Researcher: The target is a bacterial DUF985 domain-containing protein: MTKLAWTRVDSRFDLPNRGTERVFEVKDAAYWIKKLGLSVHPEGGYFVQTFKSAEMIQGAGLPDRYGGPRAFASFIYYLLESNDFSCLHRLKSDEVWHYYAGSSLTLFIIDERGNLLQKKLGNDPEKGQSFQVFIRHGHWFGAIVDDSGSFTLAGCTVAPGFEYEDFKLGNRRELVELFPEHRFIIERLTR

The starting design is a 64-residue minibinder: MTQRERDEERLRALANRLARRDYARNGGQMTPEQSRAYYALVAPPPGGPSVRERIAEARRLLAQ

Here is the predicted structure of the unmutated complex.
């Protein structure tokens, strides 16, 4: 059974317990993990692949960095809890993160020049959050859920579609050697 | 719940056990070889092994 949390809205009554508060069903991480059939992700968090195009782009139609054909695109659900993090990793393909539920999440990105960027995924533009965050291929990136005791549910689109050979998990020692000025965040986002 | 859905739930449970075991053996991460095998279980390519074939493979890996 999904765990339900009560969210209190303003009361307009000095009354007993009938009708003065509205109760909203708040779905927690455990609900989404079960409902969406999520599995543990090697980088951290949970995921499930929901789509991978059956049509393929042949190597001649792809940038030289690919070692063979690729699907047009692949999609996952991704869930991260605040007691975990998405380890720094890199893809050969571009990726877009889409916010669905929960806390905002901060993406930490080391670009091709070695600059550390922070981008917030969430639903409140007044707090500098975006519903979508783009990650360019070749950049190192990881993530942290902003609210303690919470989670973020997102979608991730990878285009061209994901193949394991396109994915590289960050090694702490190697990344600190490459970007010593970012040692603190690298040590935070590697295992 | 359909038989397909039961099989998928079983696969997820086995895959999660495998990931937790490999994390415990390696100080909180998978090796590249373990990660490749894990992705083959939970995100197979189109036309890849059936759910039942992947359940069998997950059990084989857990027995190691």

Where does it sit?

Modeller: Its first helix lies against target Gly37 and Val40. Its second covers target Pro42 and an aromatic patch of Phe47, Phe162 and Tyr164, and the following loop reaches target Gln49 and Lys52. All structures and binding outcomes here are computed, not measured.

Researcher: The starting design is our first reference. Is lysine in place of binder Tyr38 a downgrade?

Modeller: Yes, a predicted downgrade. Tyr38 hydrogen-bonds to the backbone of target Val40 and rests against Val40 and Pro42. The variant cannot be placed reliably, but a flexible, charged chain probably substitutes poorly for that ring and hydroxyl.

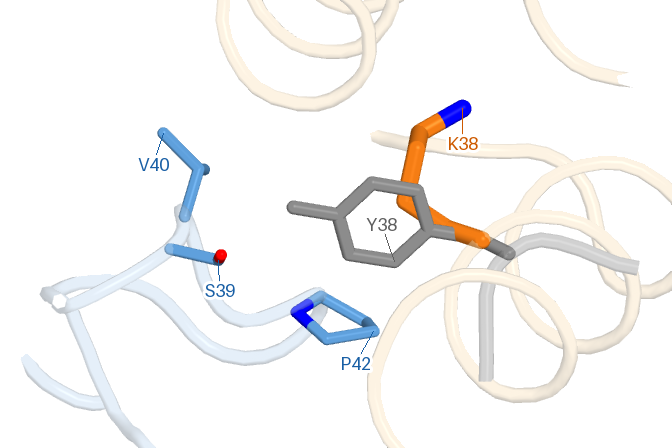
Lysine (orange) in place of binder Tyr38 (gray), with target Ser39, Val40 and Pro42 in blue. Dashes in these pictures mark polar contacts in a single prediction; the discussion ignores those that don't recur across predictions.

Researcher: How would you categorise tyrosine in place of Arg12 with isoleucine in place of Arg36?

Modeller: Affinity-reducing, by prediction. The binder's arginines touch target Gly37 and Tyr164 respectively. With no dependable structure for the variant, neither mutation can be singled out.

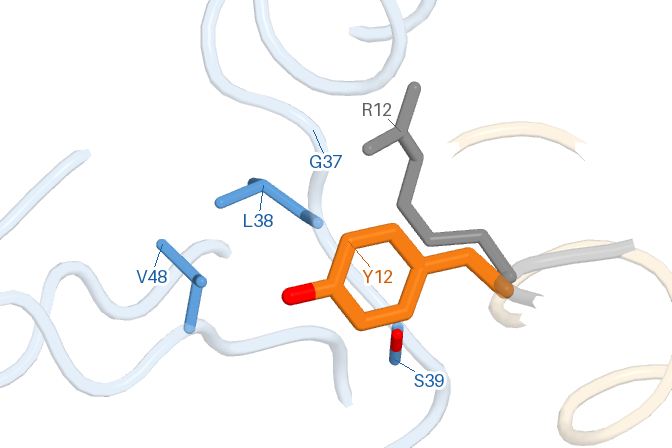
Tyrosine in place of Arg12, overlaid on the reference pose near target Gly37, Leu38 and Ser39.

Researcher: Does valine in place of both Arg36 and Tyr38, with tryptophan in place of Tyr39, damage the interface?

Modeller: Yes, binding is expected to suffer. Binder Tyr39 sits in the aromatic patch and hydrogen-bonds to target His41. Tryptophan may be too bulky there, and valine cannot supply the Tyr38 hydroxyl, though the new arrangement is uncertain.

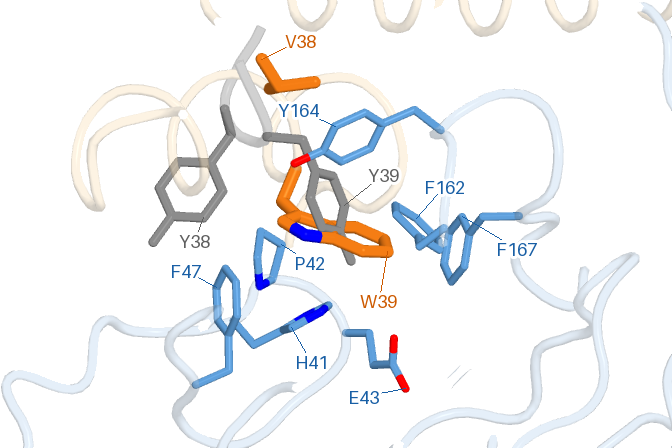
Tryptophan in place of Tyr39 and valine in place of Tyr38, near target His41, Pro42, Phe47 and Tyr164.

Researcher: Is serine in place of Asn16, with phenylalanine in place of Tyr39, a downgrade?

Modeller: No, a predicted upgrade, and both mutations enter the reference. Binder position 16 loses its hydrogen bond to the target Val40 backbone. Phe39 trades the hydrogen bond to target His41 for packing, keeps its other neighbours and adds target Phe167. This suggests the patch suits a purely nonpolar ring, although the round does not separate the two mutations.

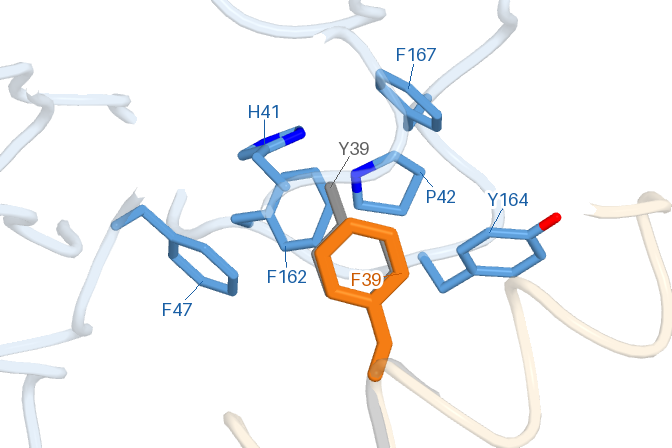
Phenylalanine in place of Tyr39, among target His41, Phe47, Phe162, Tyr164 and Phe167.

Researcher: Categorise isoleucine in place of Tyr23, valine in place of Arg36 and threonine in place of Tyr38.

Modeller: Affinity-reducing in the prediction, with no trustworthy pose. In the reference, both binder tyrosines touch target Val40, and Arg36 touches target Tyr164. Threonine has a hydroxyl but may be too short to reach as Tyr38 does.

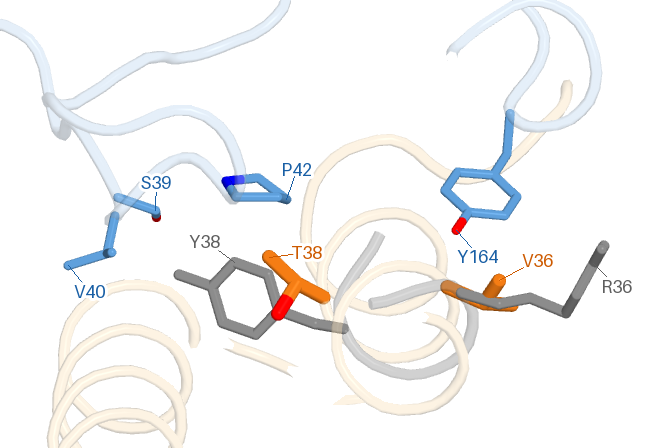
Threonine in place of Tyr38 and valine in place of Arg36, near target Val40, Pro42 and Tyr164.

Researcher: Is the interface harmed by tyrosine in place of Arg36, tryptophan in place of Val42 and valine in place of Ala43?

Modeller: Yes, predicted binding suffers badly. The small binder residues Val42 and Ala43 lie against target Phe47, so enlarging them could crowd it. No reliable structure confirms this, and losing Arg36 may contribute.

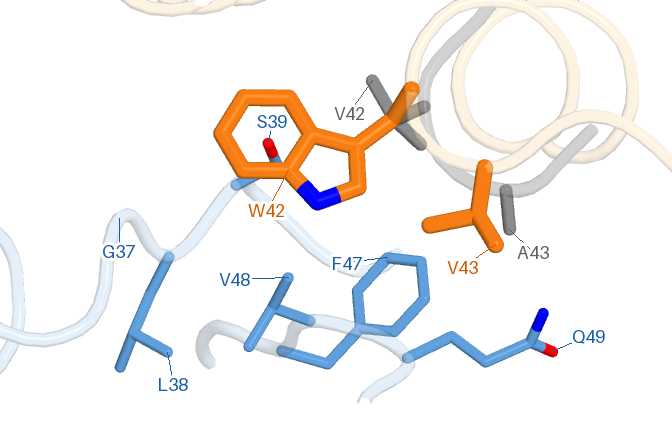
Tryptophan in place of Val42 and valine in place of Ala43, overlaid on the reference pose near target Ser39, Phe47 and Gln49.

Researcher: Should methionine in place of Ala19, phenylalanine in place of Ser35 and asparagine in place of Val42 count as a downgrade?

Modeller: Yes, a large predicted one. Binder Ala19 and Ser35 fit against target Val40 and Tyr164, perhaps with little spare room, and asparagine makes the partner of target Phe47 polar. The variant's placement is unresolved, so these remain possibilities.

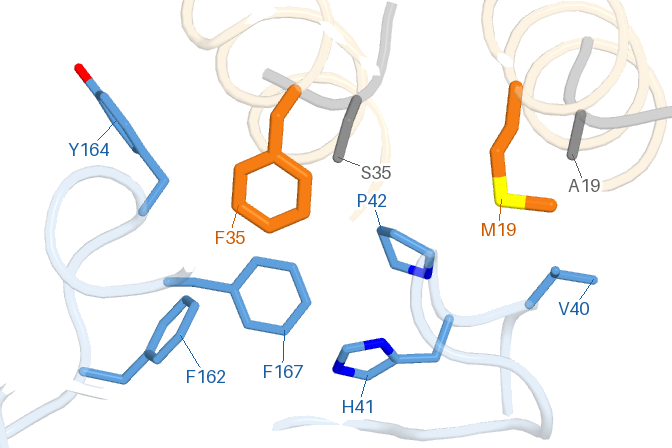
Phenylalanine in place of Ser35 and methionine in place of Ala19, near target Val40, Pro42 and Tyr164.

Researcher: Which category fits phenylalanine in place of Arg36 alone?

Modeller: Affinity-reducing, as modelled. Both side chains lean on target Tyr164, so the contacts do not explain the loss.

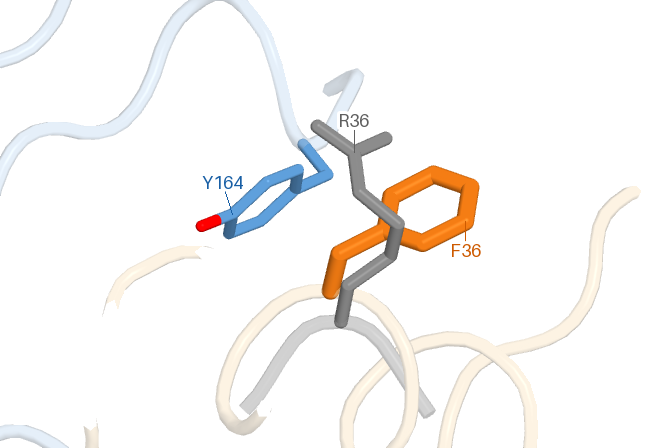
Phenylalanine in place of Arg36, beside target Tyr164.

Researcher: Does aspartate in place of Pro45 damage the interface?

Modeller: No, it is predicted to benefit binding and joins the reference. This loop proline has no stable partner, whereas aspartate forms a salt bridge with target Lys52, apparently outweighing the like charge of nearby target Glu163. Binder Pro44 also gains a backbone hydrogen bond to target Gln49, and binder Pro46 reaches target Ala54.

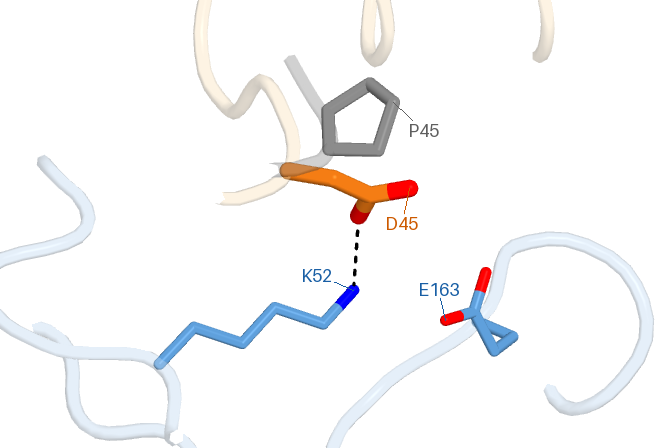
Aspartate in place of Pro45, with target Lys52 and Glu163.

Researcher: Is glutamine in place of Arg12, with glutamate in place of Arg36, a step down?

Modeller: Yes, a steep one in the prediction. Gln12 keeps touching target Gly37 and adds packing and a hydrogen bond at Leu38, while binder Glu36 still meets target Tyr164. The contacts do not account for the drop. Repulsion between Glu36 and target Glu163 or Glu165 is only a conjecture.

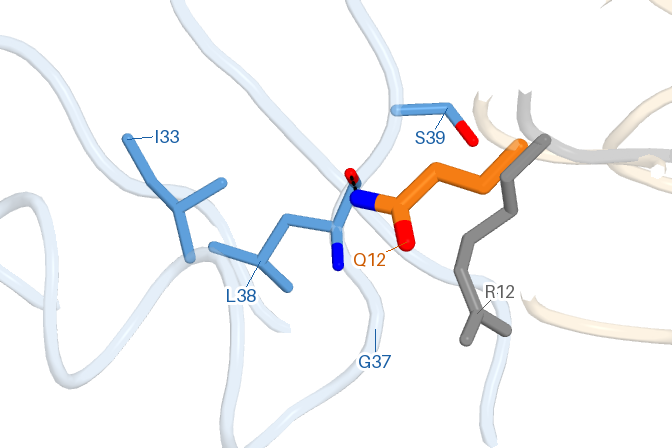
Glutamine in place of Arg12, near target Gly37 and Leu38.

Researcher: How would you classify lysine in place of Phe39?

Modeller: Strongly affinity-reducing, by prediction. The binder adopts a different pose, with Lys39 forming a salt bridge to target Glu163 near the like-charged target Lys52. That ion pair seems a poor exchange for the ring's lost packing in the aromatic patch.

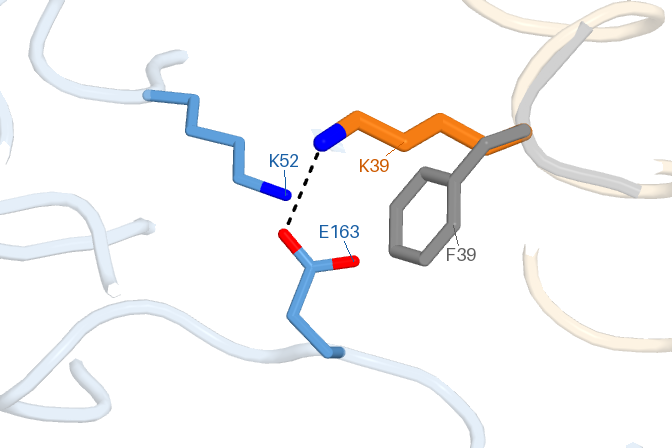
Lysine in place of Phe39 near target Lys52 and Glu163, with the old binder overlaid on the new pose.

Researcher: Does methionine in place of Tyr38, with alanine in place of Pro46, hurt the interface?

Modeller: Yes, binding is expected to suffer greatly, and no clear pose emerges. Methionine lacks the hydroxyl for the target Val40 backbone, and alanine offers less surface to target Lys52 and Ala54. Either could matter.

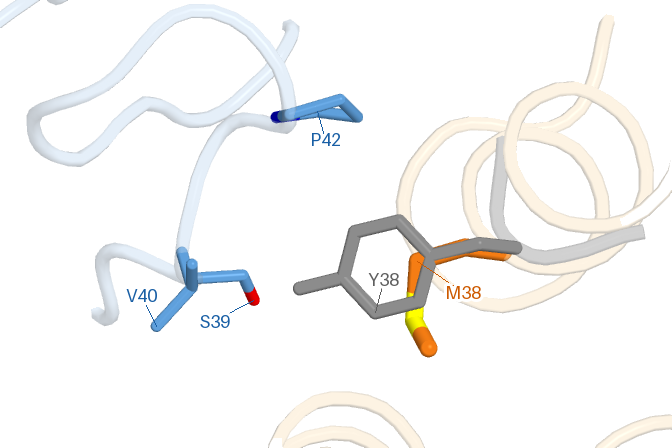
Methionine in place of Tyr38, overlaid on the reference pose near target Ser39, Val40 and Pro42.

Researcher: Take methionine in place of Tyr23, arginine in place of Gln29 and glutamate in place of Pro32. Is this round a downgrade?

Modeller: No, a computed upgrade, and all three carry forward. Binder position 23 only grazes the target before and after. Position 29 swaps contact with target Leu169 for a hydrogen bond to the backbone of target Gly170. Glu32 keeps proline's backbone hydrogen bond to target Tyr164 and adds packing there. The credit cannot be divided.

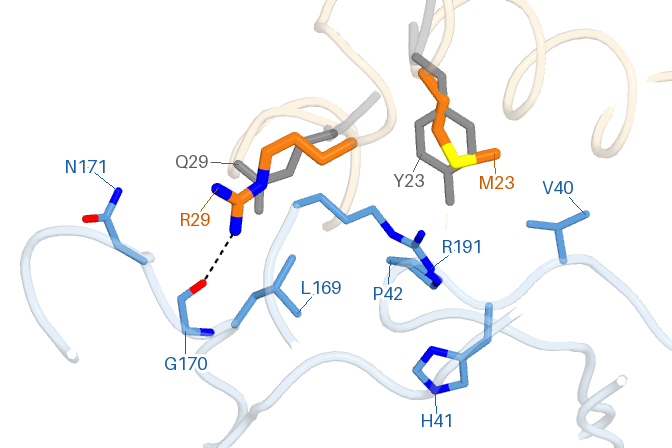
Arginine in place of Gln29 and methionine in place of Tyr23, near target Val40, Leu169 and Gly170.

Researcher: Categorise leucine in place of Met23.

Modeller: About affinity-neutral, as predicted, so methionine stays. Both merely brush target Val40, which probably leaves little to gain or lose.

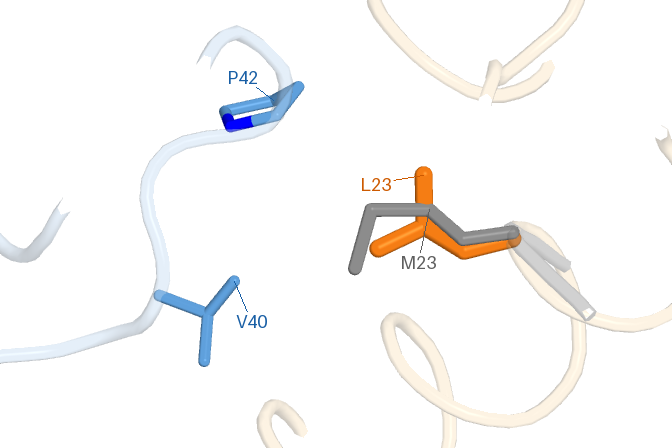
Leucine in place of Met23, near target Val40 and Pro42.

Researcher: Does valine in place of Glu32 damage the interface?

Modeller: Yes, modelled binding falls sharply. Valine still touches target Tyr164, but the backbone hydrogen bond that both proline and glutamate make is gone. Its branching close to the backbone may shift this part of the helix.

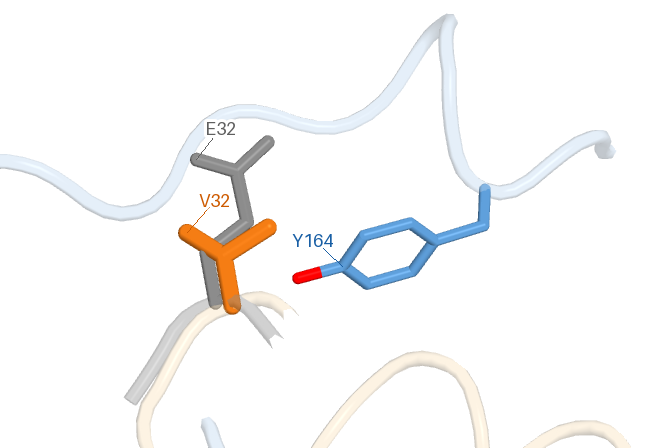
Valine in place of Glu32, beside target Tyr164.

Researcher: Is alanine in place of Arg12 a downgrade?

Modeller: No, a predicted upgrade that becomes the reference. Alanine still meets target Gly37. Binder Ser16 and Arg20 now lie against target Val40, with Ser16 hydrogen-bonding to its backbone, although binder Val42 loses target Ser39 and binder Ala43 loses target Phe47. The smaller side chain plausibly lets the first helix settle closer.

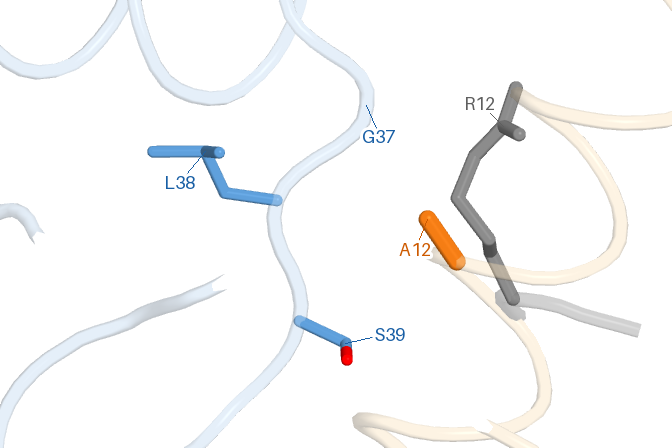
Alanine in place of Arg12, near target Gly37, Leu38 and Ser39.

Researcher: Which design is best overall?

Modeller: This one: MTQRERDEERLAALASRLARRDMARNGGRMTEEQSRAYFALVAPDPGGPSVRERIAEARRLLAQ

It carries Ala12, Ser16, Met23, Arg29, Glu32, Phe39 and Asp45. It is predicted to bind far better than the start, with a confidently modelled interface.

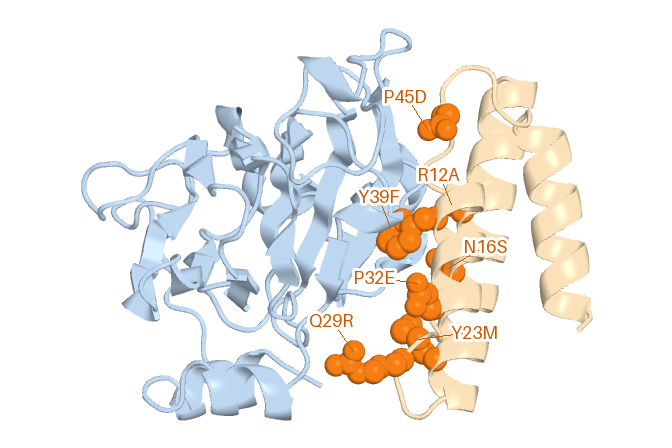
The final complex, with the target pale blue, the binder pale orange and side chains that differ from the start as orange spheres.

Researcher: What does this target want from a binder?

Modeller: The predictions favor two neighbouring rings on the binder: tyrosine at 38, bonding to the target Val40 backbone, and phenylalanine at 39, filling the aromatic patch. Around them, they favor alanine at 12 against target Gly37 and aspartate at 45 opposite target Lys52. Beside target Tyr164, they favor arginine at 36 and a residue at 32, such as glutamate, that preserves the backbone hydrogen bond. Position 23 accepts methionine or leucine.

They argue against lysine at 38 or 39, valine at 32 and phenylalanine at 36. Keeping positions 19, 35, 42 and 43 small also looks prudent, though that evidence comes only from combined mutations.